The target is an N-terminal E2 ubiquitin-conjugating enzyme, or a domain of one: MAFDLVRKRLTKELKLLTENPTPGIRVVDDFSDMRKIRIDMEGASGTLYDGEQYQLLFKFSDQYPFDSPQVTFIGSNIPLHPHIYSNGHICLSILTDDWSPALSINAVCLSILSMLSSCKDKSRPPDNDWYVRTASSDPKKTRWWYHDDAV

We start from this 78-residue minibinder: GFSLAERQRLARADISLVRKALAGYGEYMEKFVNYLRRLFADPNVTEQDVRDAYKVYQDIYGDDVESYEDWYARVIGQ

Co-folded model of the target and the binder:
Amino acid sequence: MAFDLVRKRLTKELKLLTENPTPGIRVVDDFSDMRKIRIDMEGASGTLYDGEQYQLLFKFSDQYPFDSPQVTFIGSNIPLHPHIYSNGHICLSILTDDWSPALSINAVCLSILSMLSSCKDKSRPPDNDWYVRTASSDPKKTRWWYHDDAV
Amino acid sequence: GFSLAERQRLARADISLVRKALAGYGEYMEKFVNYLRRLFADPNVTEQDVRDAYKVYQDIYGDDVESYEDWYARVIGQ
């Protein structure tokens, strides 16, 4: 089956993450469906997100790791950040154009934590209302424009 | 890339022409080969980048695959 190779890769990644947890990152899924993995994230101490609790949803296609995972914040507590839309979509280049098969769930989580930790001012992206009204549920389909140092 | 002999061996072992289950794996393998081609075409490629590609291979096909050295020799056609 096409997903068997993806499952082998994911099993190895999740075992490593569970056995060697990254601070602020916790796999909370029971692995009943390896196509969808939930991960808890805690904002780093000393940042604008200190002690805040979030949940990420990773979705994997049959082409993972050659296709990037679809990664969104879910639930009622979505971080307020200039690169995170109120629907949970994340503007982060490694989720689209800069993805590499050598990246991992852990690398993505660390990149998101790094993005949060570097934030100087909590706000939504300037185009949030328009984006949320018009966006696909799949953030990989709506990656046309990234905000990077835009004013 | 692959030597002529290795390409002929891969063509025979690439039984995507005859085995339907390998057609799905064949497409997946082609994506891995394309990843390697892009990596080797990059003038800034490092040894760590190549070892990372071996890690991708190992993570997909299992820890009991050939060694990095044997894999690398096969990939560059030696």

The site on the target combines a helix bearing Leu5, Lys8, Arg9 and Lys12 with two loops, Asp62 to Asp67 and Ser100 to Ala102. The binder faces it mainly with its second and third helices. Every structure and binding effect here is a computed estimate, presumably reasonable but not measured. We compare each variant with the parent, the best design so far, and swapped residues are always the binder's.

## Variant 1

We begin with Tyr25→Phe/Tyr28→Leu/Asp52→Glu/Asp59→Ser. Both tyrosines touch the target's Leu5 and hydrogen-bond to its backbone, at Met1 and Tyr64 respectively. Asp52 grazes its Ala102, and Asp59 forms a salt bridge with its Lys12.

The set is expected to hurt. No reliable binding pose emerges, perhaps because several polar anchors go at once.

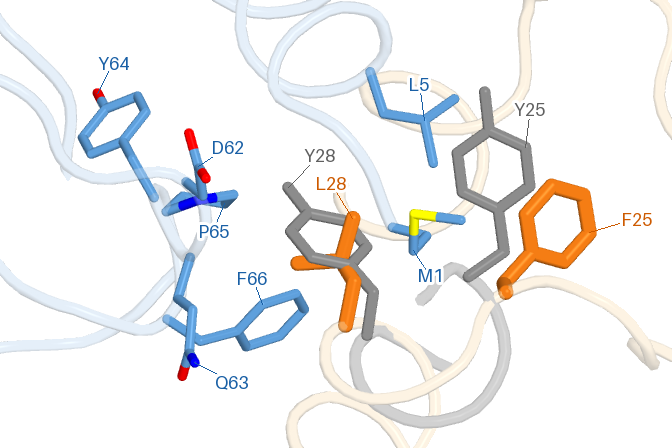
Tyr28→Leu/Tyr25→Phe near target Met1, Leu5 and Tyr64, with old side chains gray, new ones orange and target residues blue. These views use one predicted model apiece and draw its polar contacts as dashes; the description keeps to bonds found in a majority of the models.

## Variant 2

Next comes Phe32→Gly/Val56→Ala/Gln58→Glu/Tyr61→Met. Phe32 and Val56 rest on the target's Phe66, and Val56 also reaches its Pro101 and Ala102. Gln58 brushes target Lys12, and Tyr61 meets target Leu5.

This is predicted to be very damaging, and the pose is uncertain. Glycine and alanine probably leave a hydrophobic gap, and glycine may also loosen the helix.

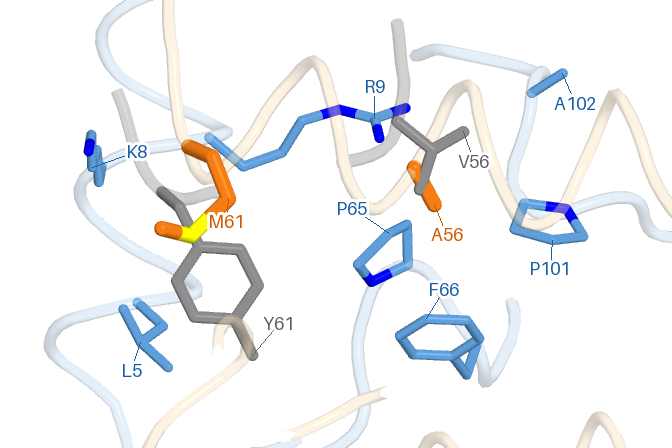
Val56→Ala/Tyr61→Met beside target Leu5, Phe66 and Pro101.

## Variant 3

Val56→Leu/Ile60→Gln changes two neighbors of the target's Phe66. Ile60 also lies against target Leu5 and Pro65.

We expect sharply reduced affinity, and no dependable pose is found. Leucine may crowd the site, while glutamine brings a polar group to an oily surface.

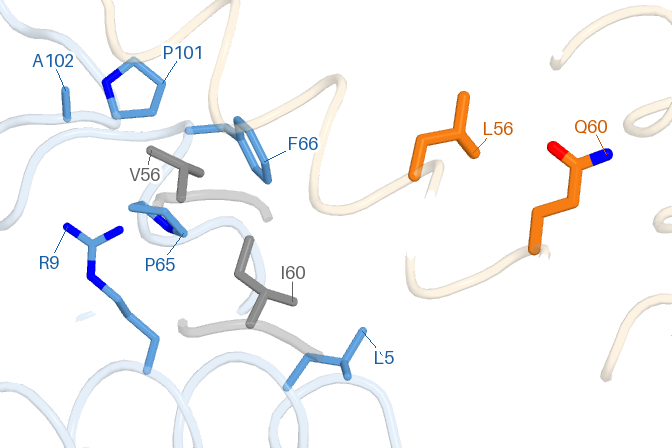
Val56→Leu/Ile60→Gln overlaid on the parent's pose, near target Leu5, Phe66 and Pro101.

## Variant 4

In Met29→Gln/Gln58→Glu, the methionine has no lasting target contact and the glutamine only skims target Lys12.

The pair is expected to enhance affinity greatly, and this becomes the parent. Neither new residue holds a steady contact, and binder Tyr25 and Tyr28 even lose some packing, so contacts don't explain the gain. Added negative charge might suit the target's basic helix.

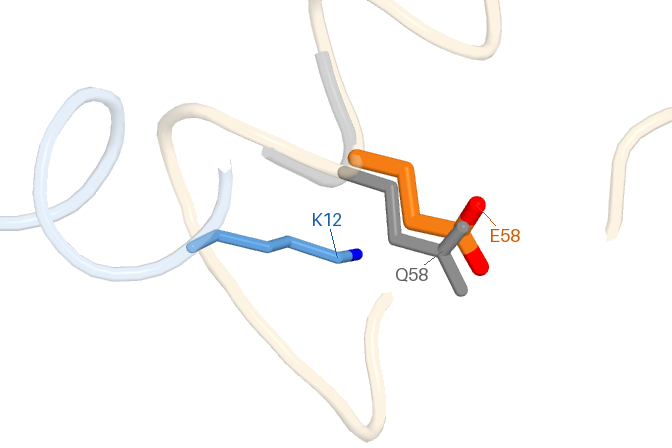
Gln58→Glu with target Lys12.

## Variant 5

Now take Glu27→Arg/Asp52→Lys/Val56→Thr/Tyr61→Trp. The two acids lightly touch the target, Glu27 around Gln63 and Asp52 at Ala102. Val56 sits on target Phe66 and Pro101, and Tyr61 on target Leu5.

These swaps are expected to hurt badly, leaving the pose unresolved. Two charge reversals near a basic site could be responsible, as could threonine's hydroxyl in a nonpolar patch.

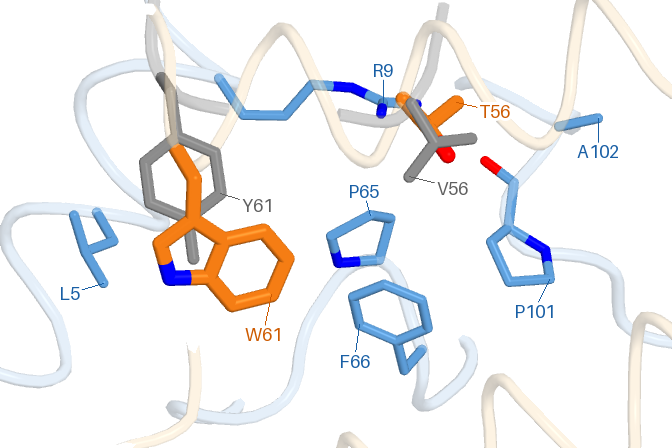
Val56→Thr/Tyr61→Trp near target Leu5, Phe66 and Pro101.

## Variant 6

Tyr28→Phe/Phe32→Leu/Tyr35→Phe/Asp59→Glu alters three rings that contact the target's Phe66, plus the acid paired with its Lys12.

Conservative as they look, together the swaps are predicted to be highly damaging. The binder has no convincing placement. One plausible cost is Tyr28's hydroxyl, its likely link to the target backbone.

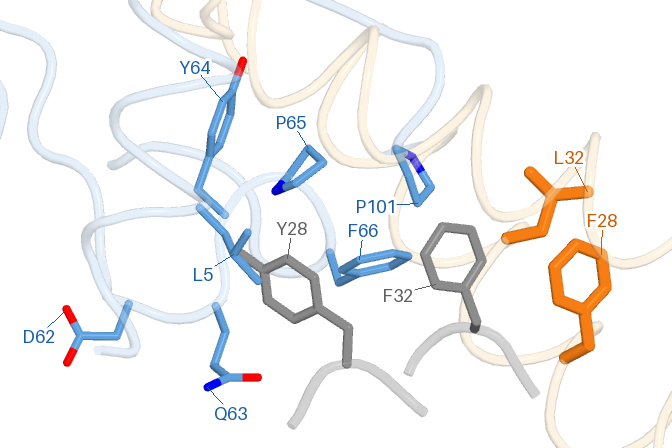
Tyr28→Phe/Phe32→Leu overlaid on the parent's pose, by target Tyr64 and Phe66.

## Variant 7

With Asp14→Leu/Tyr35→Trp, we replace an acid that has no steady target contact and a ring lying on target Phe66 and Pro101.

This is predicted to be advantageous, and both swaps carry forward. Trp35 keeps the same partners, perhaps covering them more fully, while Leu14 could steady the first helix. Elsewhere, binder Tyr25 and Glu27 gain packing, and Val56 and Tyr61 lose some.

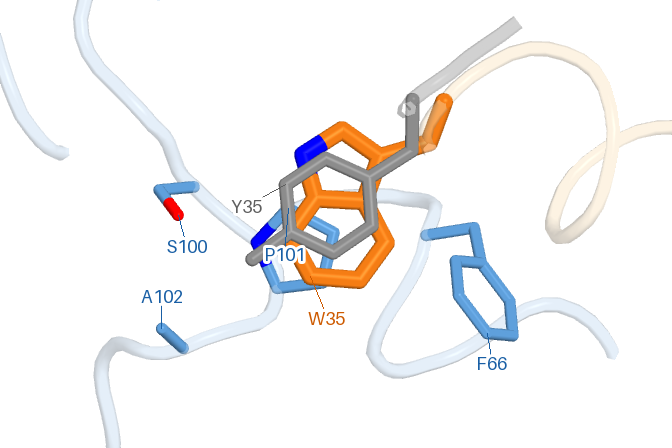
Tyr35→Trp against target Phe66 and Pro101.

## Variant 8

Consider Tyr28→Trp/Lys31→Leu/Val56→Pro/Ile60→Val. All four original residues touch the target's Phe66, and Lys31 also forms a salt bridge with its Asp67.

A steep loss of affinity is expected, with no trustworthy pose. Proline likely disrupts the third helix, and leucine cannot replace the ion pair.

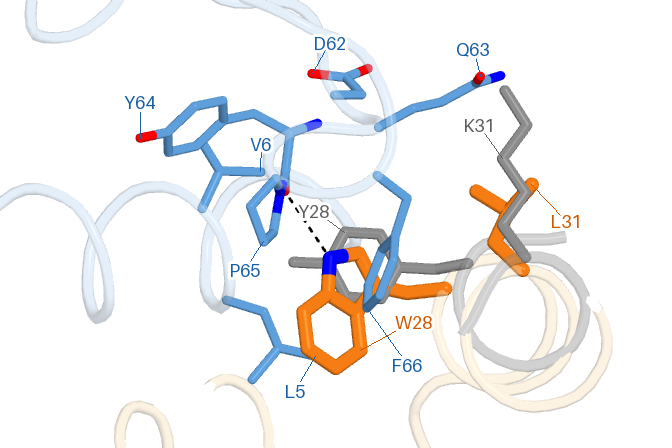
Tyr28→Trp/Lys31→Leu along target Gln63, Tyr64 and Phe66.

## Variant 9

In this parent, Tyr25 contacts target Ala2 and Leu5, and Asp59 leans on target Lys12. The swaps are Tyr25→Phe/Asp59→Ala.

They are expected to hurt. Phe25 keeps both partners, but Ala59 only brushes the target's Lys8, Arg9 and Lys12. Losing an acid beside these positive charges is the likelier cause.

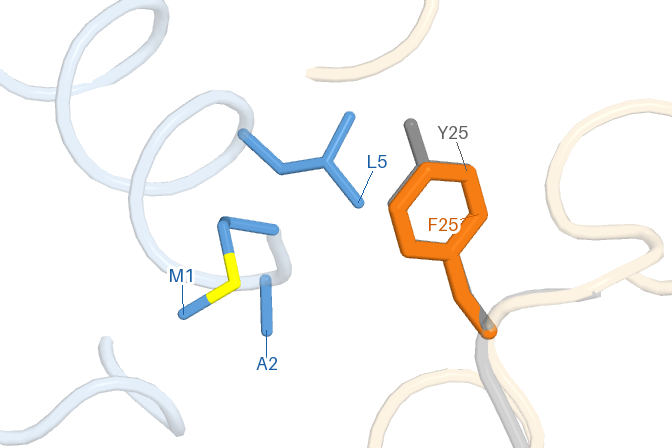
Tyr25→Phe beside target Ala2 and Leu5.

## Variant 10

Lys31→Gln/Trp35→Phe replaces the salt-bridge partner of target Asp67 and the ring on target Phe66 and Pro101.

The prediction is a large drop in affinity. Gln31 hydrogen-bonds to target Gln63, but the salt bridge is gone. Phe35 keeps its partners with a smaller ring. Either lost charge or lost surface could matter.

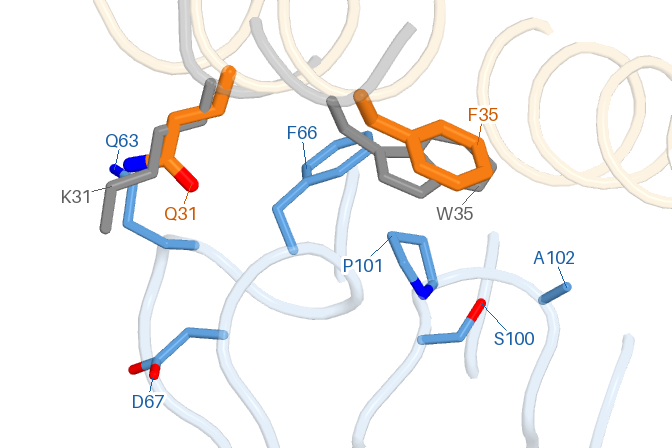
Lys31→Gln/Trp35→Phe near target Gln63, Phe66, Asp67 and Pro101.

## Variant 11

Here we have Tyr25→Leu/Phe32→Tyr/Asp52→Ile/Ile60→Trp. On the target, Tyr25 meets Ala2 and Leu5, Phe32 meets Phe66, Asp52 grazes Ala102, and Ile60 spans Leu5 and Phe66.

The combination is predicted to be severely damaging. Tyr32 and Ile52 keep their contacts, while Leu25 loses target Ala2. Trp60 trades both hydrophobic partners for target Arg9, suggesting that it cannot fit isoleucine's place.

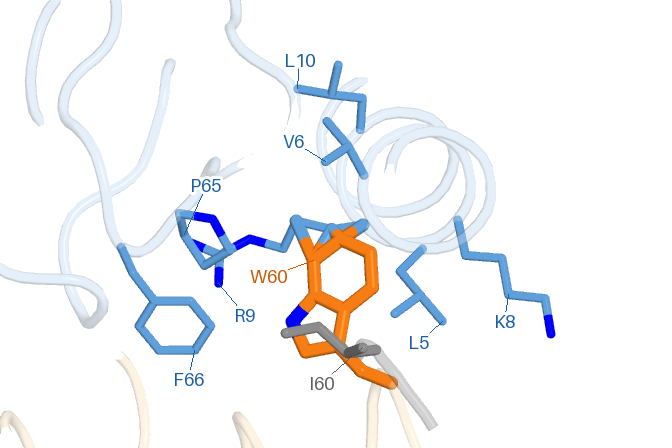
Ile60→Trp among target Leu5, Arg9 and Phe66.

## Variant 12

Next is Tyr28→Arg/Val56→Leu. Tyr28 lies between target Leu5 and the loop around Tyr64, while Val56 touches target Phe66 and Pro101.

This is expected to hurt greatly, and the pose becomes uncertain. A flexible, charged arginine is probably a poor substitute for the ring, though leucine may share the blame.

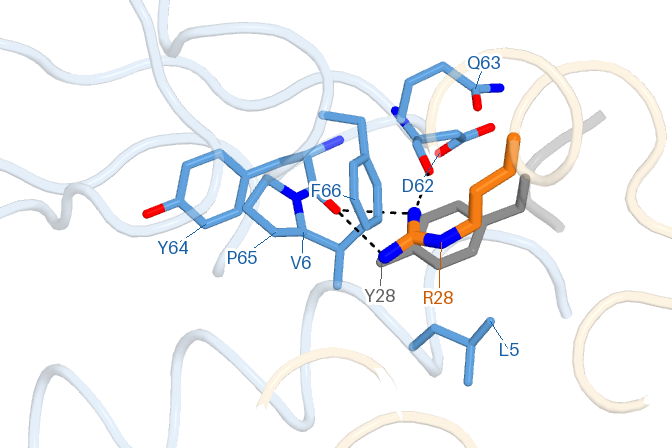
Tyr28→Arg near target Leu5, Tyr64 and Phe66.

## Variant 13

Asp59→Lys/Ile60→Met changes the acid against target Lys12 and its neighbor on target Leu5 and Phe66.

Affinity is expected to fall sharply. Lys59 sits close to target Arg9, where like charges presumably repel. Met60 touches target Pro65 and Phe66 but lets go of Leu5.

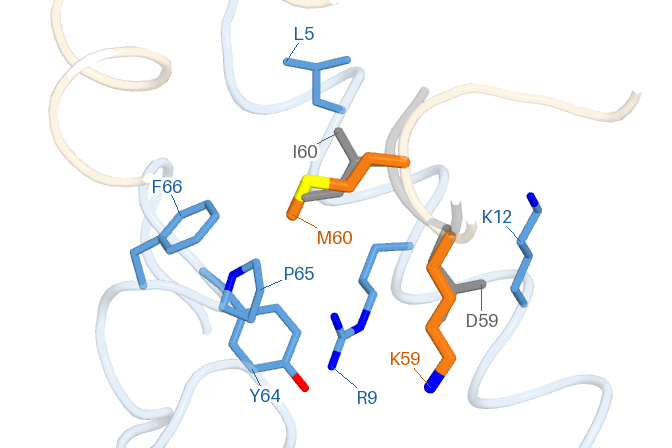
Ile60→Met/Asp59→Lys near target Leu5, Arg9, Lys12 and Phe66.

## Variant 14

For Lys31→Asp/Asp52→Met, recall that the lysine pairs with target Asp67 and the aspartate just reaches target Ala102.

These swaps are predicted to be damaging. Met52 now packs against target Ala102, and Asp31 hydrogen-bonds to target Gln63. Apparently neither gain makes up for what is lost, including the salt bridge.

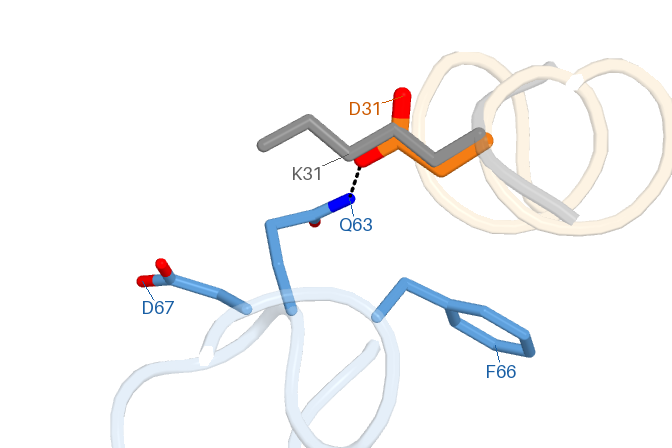
Lys31→Asp by target Gln63, Phe66 and Asp67.

## Variant 15

Leu22→Ser/Asp63→Trp involves two binder residues that only graze the target, at Leu5 and Lys12 respectively.

The pair is predicted to be tolerated, with no clear gain, so we keep the parent. Neither newcomer makes a lasting contact, which suggests these positions are peripheral.

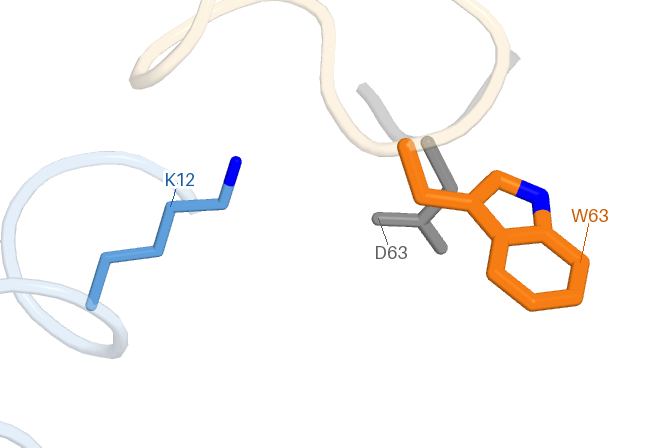
Asp63→Trp with target Lys12.

## Variant 16

In Glu27→Ser/Phe32→Leu, the glutamate rests on target Gln63 and the phenylalanine on target Phe66.

We expect this to reduce affinity substantially. Ser27 scarcely reaches its partner, and Leu32 keeps its contact without an aromatic face. Binder Tyr28 also loses packing on target Asp62 and Tyr64, so the smaller residues may loosen the grip on this loop.

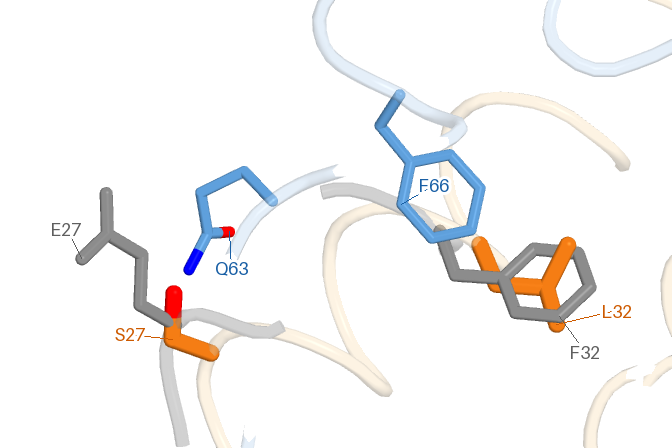
Phe32→Leu/Glu27→Ser beside target Gln63 and Phe66.

## Variant 17

Asp52→Met/Ile60→Trp replaces a glancing contact with target Ala102 and the residue spanning target Leu5 and Phe66.

It is predicted to be very damaging. Met52 packs against target Ala102, and Trp60 reaches widely, including target Leu5, Val6, Arg9 and Pro65. Yet Trp60 misses target Phe66, and binder Tyr25 and Tyr28 lose packing. The bulky ring may gain its contacts at the expense of the overall fit.

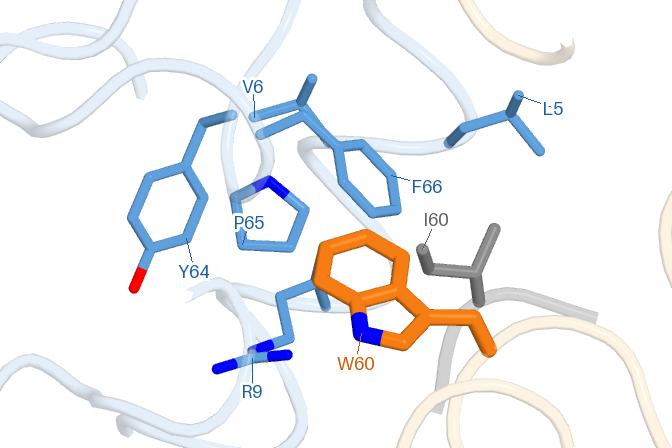
Ile60→Trp among target Leu5, Val6, Arg9, Pro65 and Phe66.

## Variant 18

Ser3→Thr/Ala11→Leu/Phe40→Ile/Glu47→Asp changes four residues with no steady target contact.

The set is expected to help, and we keep it. The new residues also stay clear of the target, so contacts offer no explanation. An effect on the binder's own fold is possible.

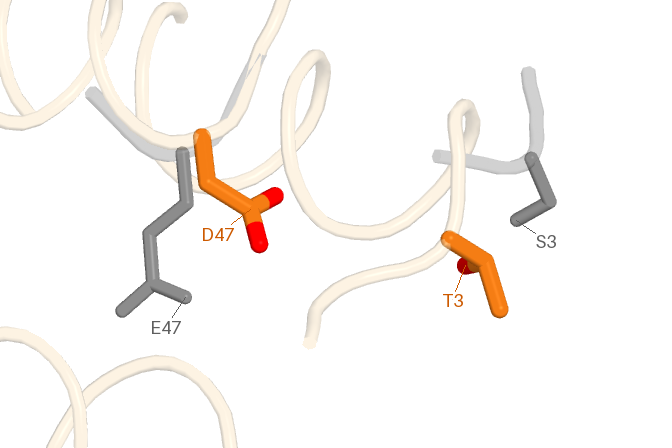
Ser3→Thr/Glu47→Asp, with the old binder overlaid on the new pose and no target residue close enough to draw.

## What the target wants

The best design overall is variant 18, which also carries the swaps of variants 4 and 7: GFTLAERQRLLRALISLVRKALAGYGEYQEKFVNWLRRLIADPNVTDQDVRDAYKVYEDIYGDDVESYEDWYARVIGQ

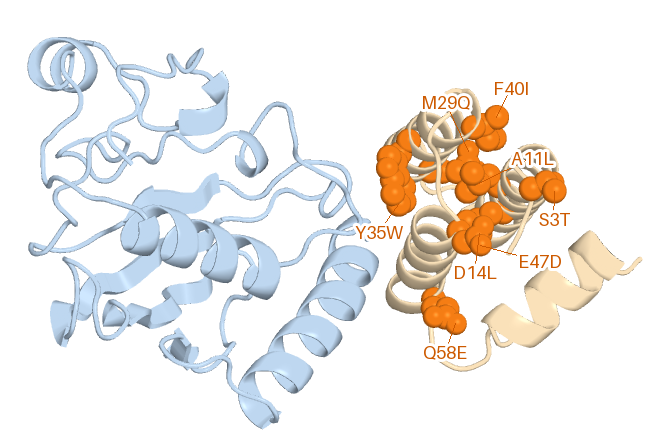
The final complex, with the target pale blue, the binder pale orange and side chains that differ from the start as orange spheres.

This design has a confidently modelled interface and is predicted to bind far better than the start. Since swaps always came in groups, each position's preference is an inference.

The predictions favor a closely fitted hydrophobic cover for the target's Leu5, Phe66 and Pro101. The binder supplies it with aromatic Tyr28 and Phe32, compact, branched Val56 and Ile60, and a broad Trp35, while Tyr25 adds a ring beside target Leu5. Tyr28 also hydrogen-bonds to the target's backbone at Tyr64.

Around that patch, the predictions favor complementary charges: binder Lys31 for target Asp67, and binder Asp59 for target Lys12, with Glu58 nearby. They disfavor positive charge facing the basic helix, loss of the charge at binder position 31, and changes of size or polarity at 28, 32, 56 and 60. With those positions preserved, the predicted gains come from variants that mostly change residues outside the contact surface.